# Side-chain changes in a nanobody designed against an N-acetyltransferase domain-containing protein

Target, an N-acetyltransferase domain-containing protein (possibly one domain of it): MLRAATDDDVDIIRRLRNQRANRDVSINSHEITADEHAGWWAKTSVDPTRRVLIYERGGTTAGVVNFFDLEGPTGAWGFFLDADGLAERGETLPAWIEVMREATAYAFDELGLEGLTGEVLEHNTVVRQMNRRFRFVEGTPEVRYADGRELTVIPISLRKQDRRAQGKKS

Starting binder, a 116-residue nanobody (VHH): QVQLQESGGGLVQAGGSLRLSCAASGNTSSIEVFGWYRQAPGKEREFVAGIRGDRTGYADSVKGRFTISRDNAKNTVYLQMNSLKPEDTAVYYCAALSLVRSRAYWGQGTQVTVSS

Co-folded model of the target and the binder:
Amino acid sequence: MLRAATDDDVDIIRRLRNQRANRDVSINSHEITADEHAGWWAKTSVDPTRRVLIYERGGTTAGVVNFFDLEGPTGAWGFFLDADGLAERGETLPAWIEVMREATAYAFDELGLEGLTGEVLEHNTVVRQMNRRFRFVEGTPEVRYADGRELTVIPISLRKQDRRAQGKKS
Amino acid sequence: QVQLQESGGGLVQAGGSLRLSCAASGNTSSIEVFGWYRQAPGKEREFVAGIRGDRTGYADSVKGRFTISRDNAKNTVYLQMNSLKPEDTAVYYCAALSLVRSRAYWGQGTQVTVSS
């Protein structure tokens, strides 16, 4: 279940983002400070080209979905999950499938996008496999410099007409 | 549909002030967020300021100098720009995000030029 993030979600968003599993696959891998995060939220919460959603599972916060670059018919997205909590409950794979399904439906059906783009680190082979399962197409790898590191980033895209068929669930 | 029309741009000396206006028309009842973006020649469009209800936010480069405000009765958003610098020279765009299934709406832009 996806809902809009509010001011009450600010702390949990940072805590989930700072989980080791999430930092290890992020372009910016440093631990996000409270001041950095508050600055990000102050700008993001009033930016008409961005949308932050909370992914809930069984009434509990289980992830965060970000949309950005909402300037035209194509927008960008990314997400991260409560990796630690989901792993403890044995729910990582079903939650991941659910968030991919619900977030792509939100992008195309609620935001009205024609295309959805994103990026994934080249070494994140598990995410790249899941992206292919959901019909995302990989583009040409790009070198990026972030947090004192050189990273290879794979752009991804999905057109509305090419998306994976959805069951009765949204 | 939503149409956005910016006005109030122009040429100003460094240290001066300008006030930009953005008038919204059409189906405006579901607009949640208004914002200002700017684009200098050869550069990417960047966020300047946004307003959602009573909440406002600013890019670091303009914080303390620019103020965004909204007049709901007129469906108009303002950007008060004080202590202008040559680096503020850009085309300024108004943007809006509606709750209905739509992407951000954009105005045509208004030129702001700050001379040294």

The target site comprised helix residues D7, A42, K43, S45, V46, Y106, E110 and L111, strand residue R51, and loop residues D47, P48, T49, L70, E71 and G112. Nanobody numbering was sequential along the chain, and all changes were made to the binder.

Every structure and binding outcome below was predicted by computation, and none was measured. Each trial was built on and compared with the best design so far, called the working design. Initially this was the starting nanobody, which could not be placed on the target with confidence.

## Trial 1

The R52Y + A95V + L97I + R103E variant was predicted to bind the target worse. It altered CDR2 position 52 and three CDR3 positions, removing two positive charges and adding a negative one. Neither parent nor variant had a reliable binding mode, so contacts could not explain the result. The starting design was retained.

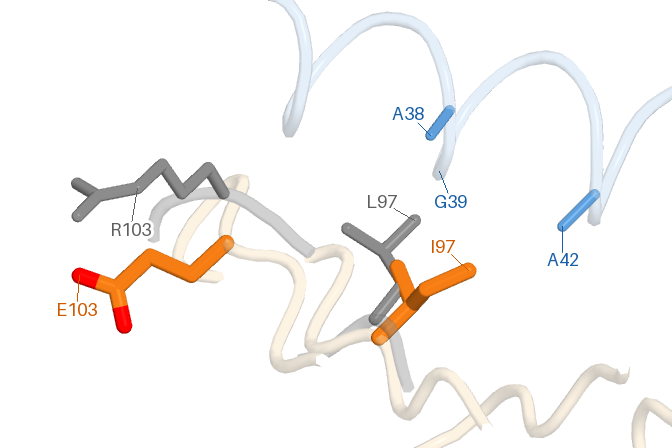
L97I and R103E near target A38, G39 and A42, with the old binder laid onto the new pose, old side chains in gray, new ones in orange and target residues in blue. The close-ups each come from a single predicted structure, whose polar contacts are dashed; the discussion ignores those that don't recur across predictions.

## Trial 2

A95V amounted to a predicted improvement. The nanobody now adopted a defined position, with V95 in CDR3 packed against target P48. Valine's two additional methyl groups probably gave the nonpolar proline ring a better surface to rest on. The same change had been present in trial 1, where its companions apparently masked the benefit. This variant became the working design.

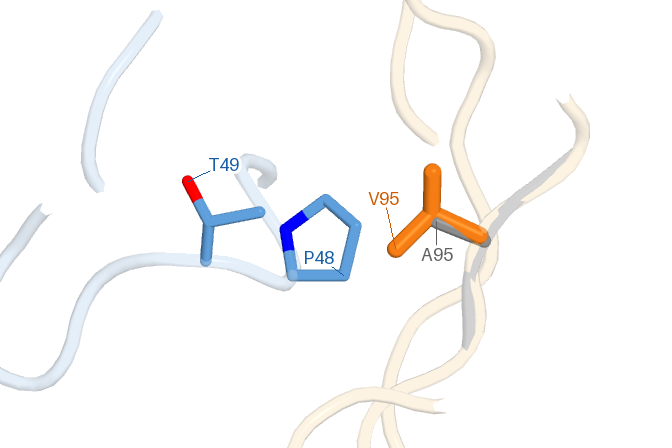
A95V with target P48 and T49.

## Trial 3

For E32K + R101L, the prediction was likely worse binding. Binder E32 in CDR1 had formed a salt bridge with target R51, while binder R101 in CDR3 had only grazed target E110, L111 and G112. The variant could not be placed reliably and was dropped. Putting lysine opposite an arginine was a plausible cause, although the two changes were not separated here.

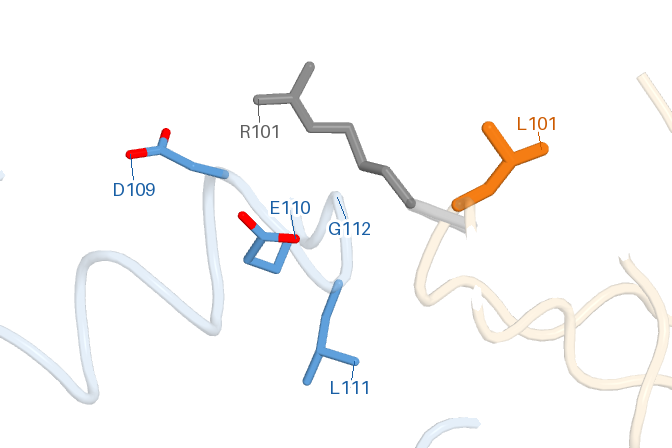
R101L with target D109, E110, L111 and G112.

## Trial 4

The G35F variant was predicted to bind far worse. Binder G35 in CDR1 had been in marginal contact with target P48, and with phenylalanine there the complex became uncertain. Glycine has no side chain, so the aromatic ring probably occupied space needed by the target loop or by neighboring binder residues.

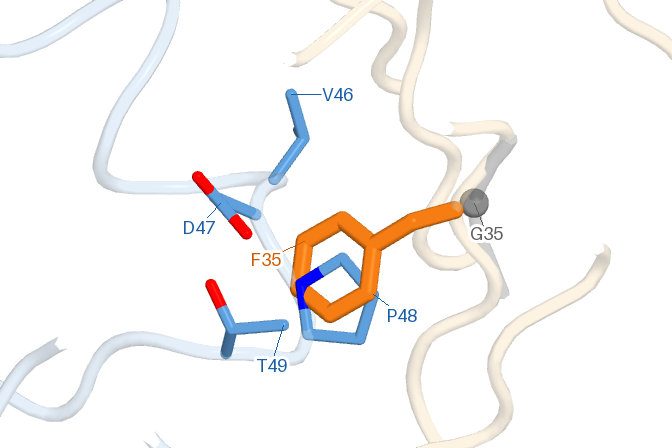
G35F laid onto the earlier design's pose, with target V46, D47, P48 and T49.

## Trial 5

R55Y was a large predicted setback. Binder R55 in CDR2 had made a salt bridge with target D7, hydrogen-bonded to target S45 and packed against target V46. No dependable binding mode remained with tyrosine. Tyrosine can pack and donate a hydrogen bond, but it lacks the positive charge and flexible reach that seemed to suit the aspartate.

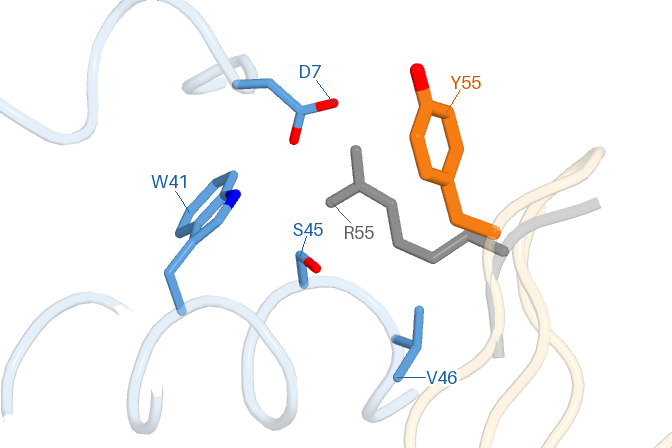
R55Y with target D7, W41, S45 and V46.

## Trial 6

With G35M + R52L + A96V + R101E, far worse binding was expected. Binder R52 had hydrogen-bonded to the backbone of target S45, which a leucine side chain cannot do. Binder G35 and A96 had lightly touched target P48, and both were enlarged, while the charge at binder position 101 was reversed near target E110. Any of these could have left the variant without a trustworthy placement.

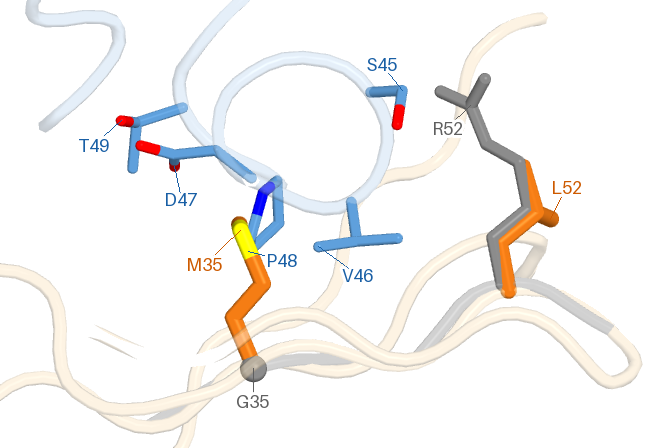
R52L and G35M laid onto the earlier design's pose, with target S45, V46, D47, P48 and T49.

## Trial 7

The G50I variant was computed to bind far worse. Binder G50 in CDR2 had just brushed target V46, and the isoleucine variant had no well-defined position on the target. Although isoleucine and valine are chemically compatible, there was probably too little room for a branched side chain.

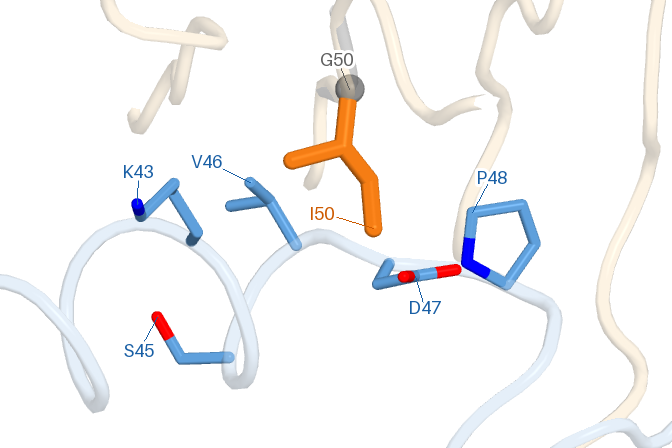
G50I laid onto the earlier design's pose, with target K43, S45, V46, D47 and P48.

## Trial 8

G50R + G57Q came out as a major setback in the prediction. Both CDR2 glycines had lain against the target helix with little contact, G50 by target V46 and G57 by target A42 and V46. Long polar replacements left the binding mode unresolved. Crowding was a reasonable inference, but the change at position 50 might have sufficed, so the role of G57 remained open.

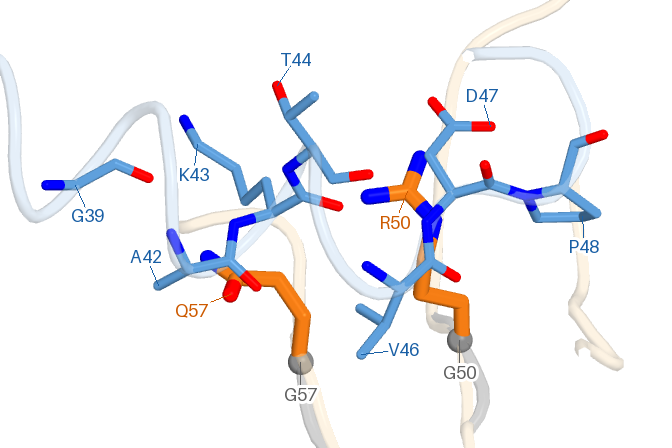
G50R and G57Q laid onto the earlier design's pose, with target residues including A42, K43, V46 and D47.

## Trial 9

The forecast for L97I was much worse binding. Binder L97 in CDR3 had packed against target P48, whereas the isoleucine variant could not be positioned with confidence. The two residues are equal in mass and similarly hydrophobic, but isoleucine branches closer to the backbone. Shape therefore appeared to matter here, either for the fit to the proline or for the conformation of CDR3.

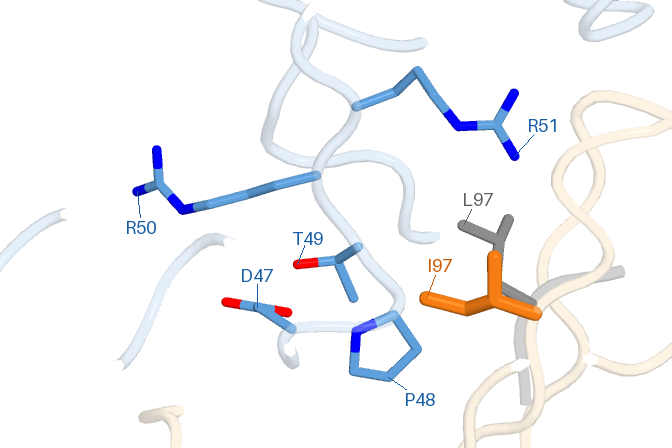
L97I laid onto the earlier design's pose, with target residues including P48, T49 and R51.

## Trial 10

The F34W + G50D + T56S + S98I variant was predicted to bind far worse, and its placement was unreliable. Binder F34 had skimmed target V46 and P48, binder G50 and T56 had skimmed target V46, and binder S98 had made no consistent contact. Replacing G50 was again a suspect, now with an acid near nonpolar target V46, but the other changes could not be excluded.

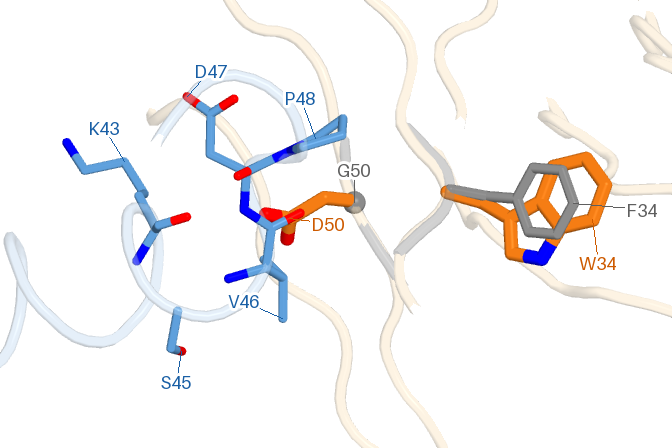
G50D and F34W laid onto the earlier design's pose, with target K43, S45, V46, D47 and P48.

## Trial 11

A104T was a predicted improvement. Binder A104 in CDR3 had made only glancing contact with target P48 and L70, whereas threonine hydrogen-bonded to the backbone of target P48. A small hydroxyl-bearing residue plausibly suited this spot because it could engage the loop's carbonyl oxygen while adding little bulk. The change joined A95V in the working design.

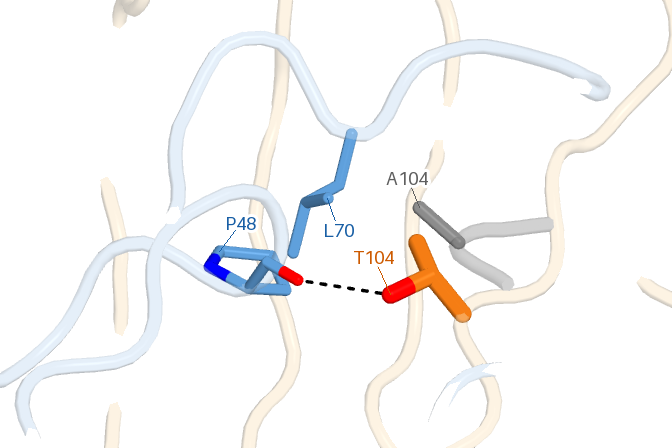
A104T with target P48 and L70.

## Trial 12

For V33N + R55K, the prediction was likely better binding. Binder V33 in CDR1 had packed on target V46 and P48; asparagine kept the proline contact and hydrogen-bonded to the backbone of target V46. Binder K55 preserved the arginine's interactions with target D7, S45 and V46, consistent with a need for positive charge there. Elsewhere, binder framework residue R45 gained a salt bridge with target E71. Neither change could be credited alone, and both were carried forward.

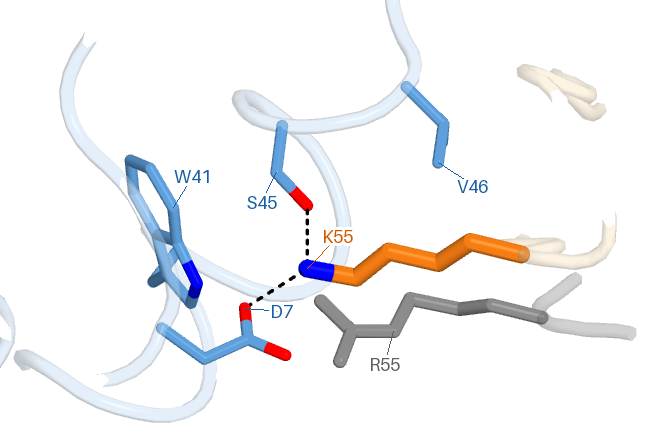
R55K with target D7, W41, S45 and V46.

## Trial 13

The G50S variant was predicted to bind far worse. The glycine's slight contact with target V46 gave way to an uncertain complex. Serine is small and polar, unlike the isoleucine of trial 7, yet it too was poorly tolerated on its own. This suggested that the position had almost no room for a side chain, or required glycine's backbone flexibility.

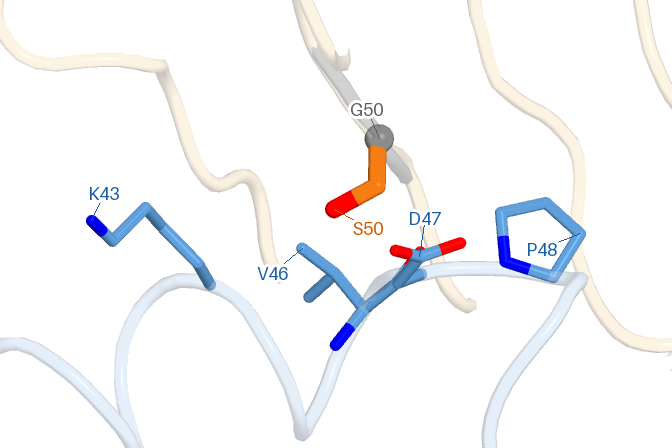
G50S laid onto the earlier design's pose, with target K43, V46, D47 and P48.

## Trial 14

N33V + F34Y + L99V + S102N yielded a computed improvement. In CDR3, binder S102 had packed on target L111, whereas N102 hydrogen-bonded to target R51 and Y106, a role suited to an amide that both donates and accepts. Binder R103 gained a hydrogen bond to the backbone of target E110, and binder T104 gained packing on target T49.

The restored binder V33 again packed on target V46 and P48, so the asparagine's backbone bond appeared dispensable. Binder Y34, like the phenylalanine, only grazed those residues, and position 99 had no persistent contact before or after. N102 offered the most visible explanation but was not tested alone. All four changes entered the working design.

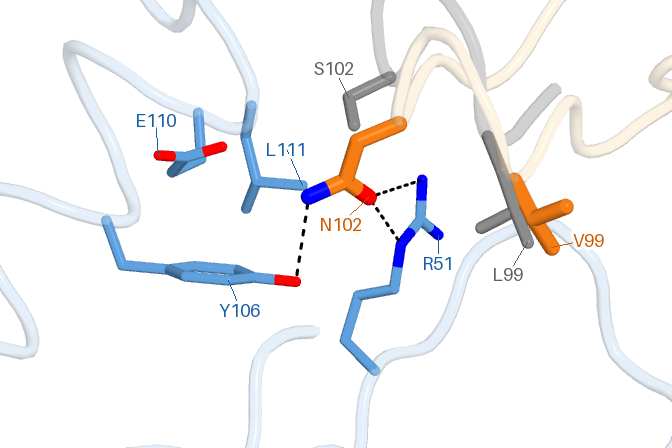
S102N and L99V, with the old binder laid onto the new pose, near target R51, Y106, E110 and L111.

## Trial 15

For R101L, the prediction was likely no change in binding. Binder R101 had only brushed target E110, and leucine made no lasting contact, consistent with a peripheral position. This pointed to E32K as the more probable cause of the setback in trial 3, although the surrounding sequence had since changed. The working design kept R101.

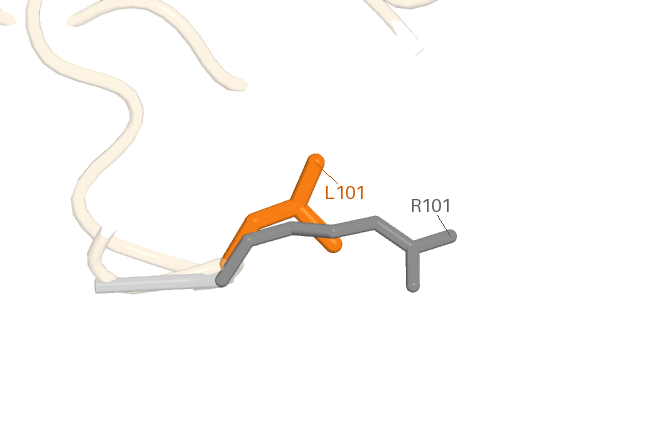
R101L, with no target residue close enough to be drawn.

## Trial 16

The I31V + V95A + R103K + T104N variant was predicted to bind far worse. Alanine at binder position 95 reduced the packing on target P48 to a light touch, reversing the change from trial 2. Binder K103 lost the arginine's hydrogen bonds to the backbone of target E110 and L111, and merely grazed target R51. Binder N104 packed on target P48 and bonded to the backbone of target P48 and L70, but lacked the threonine's contacts with target T49 and R51.

Binder position 31 stayed out of steady contact. In the binder framework, Y37 shifted its packing from target D47 to P48, and W106 lost its bond to the backbone of target L70. The damage could not be assigned to one change.

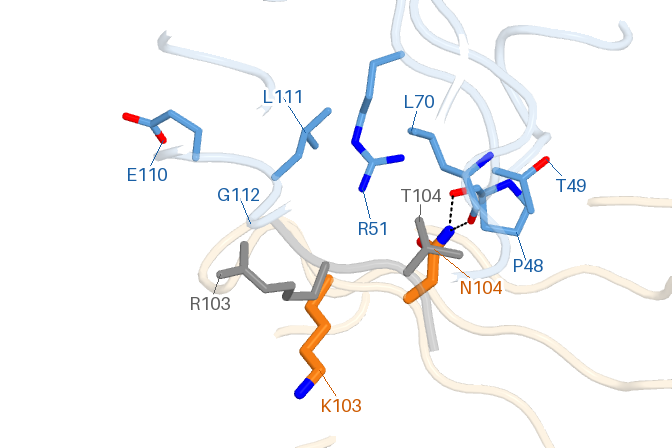
T104N and R103K with target residues including P48, T49, R51, L70, E110 and L111.

## Trial 17

A96W + N102K was a large predicted setback. Binder W96, despite its size, touched target P48 as lightly as alanine had. Binder K102 exchanged the asparagine's hydrogen bonds to target R51 and Y106 for packing on target Y106 and E110 and a salt bridge with the latter. Binder D60 also gained a salt bridge with target K43. However, binder R52 lost its bond to the backbone of target S45, and binder R103 lost those to target E110 and L111. The new charge pairs apparently did not compensate for the disrupted hydrogen bonding.

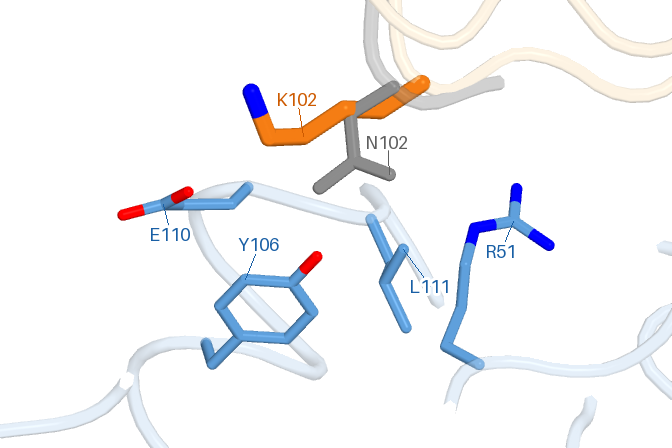
N102K with target R51, Y106, E110 and L111.

## Trial 18

With R52K + A96G + L97I + N102L, far worse binding was expected. Binder R52 had bonded to the backbone of target S45, A96 had grazed target P48, L97 had packed on target P48 and R51, and N102 had bonded to target R51 and Y106. The variant had no credible placement. L97I had already been damaging alone, and a leucine side chain at position 102 could not form hydrogen bonds, but the individual contributions were unresolved.

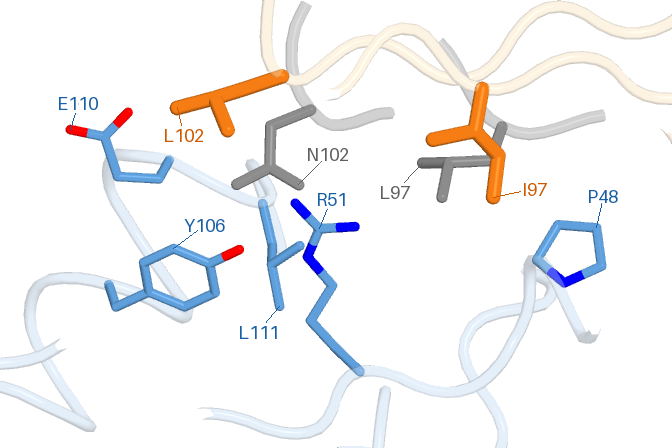
N102L and L97I with target P48, R51, Y106, E110 and L111.

## Overall best design

The best design came from trial 14 and differed from the start by F34Y + R55K + A95V + L99V + S102N + A104T. It was predicted to bind far better than the starting nanobody, with a confidently modelled interface.

Final sequence: QVQLQESGGGLVQAGGSLRLSCAASGNTSSIEVYGWYRQAPGKEREFVAGIRGDKTGYADSVKGRFTISRDNAKNTVYLQMNSLKPEDTAVYYCVALSVVRNRTYWGQGTQVTVSS

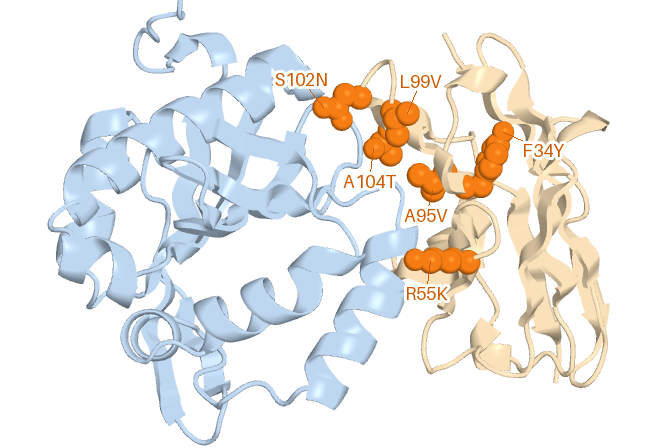
The whole final complex, with the target in pale blue, the binder in pale orange and side chains that differ from the start as orange spheres.

## What the predictions favored at this target

The predictions favored close nonpolar packing around target P48, supplied by binder V33, V95 and L97, with valine preferred to alanine at 95 and leucine to isoleucine at 97. Polar contacts surrounded this core. Threonine at binder position 104 engaged the backbone of target P48 and also reached target T49 and R51, while asparagine at 102 bridged target R51 and Y106. Arginine or lysine at 55 paired with target D7. Binder R52 bonded to the backbone of target S45, and binder R103 to that of target E110 and L111, although neither arginine was varied alone.

The unchanged framework also carried the interface: binder Y37 met target D47 and T49, binder R45 paired with target E71, binder F47 packed on target K43 and D47, and binder W106 contacted target T49, L70 and E71.

The predictions disfavored every replacement tried for binder G50, bulk at position 35 and tyrosine at 55. Less certainly, they disfavored lysine at 32 and gaining salt bridges at the expense of established hydrogen bonds. Light contact did not imply spare room: binder R101 tolerated leucine, but the glycines beside target V46 and P48 were best left in place.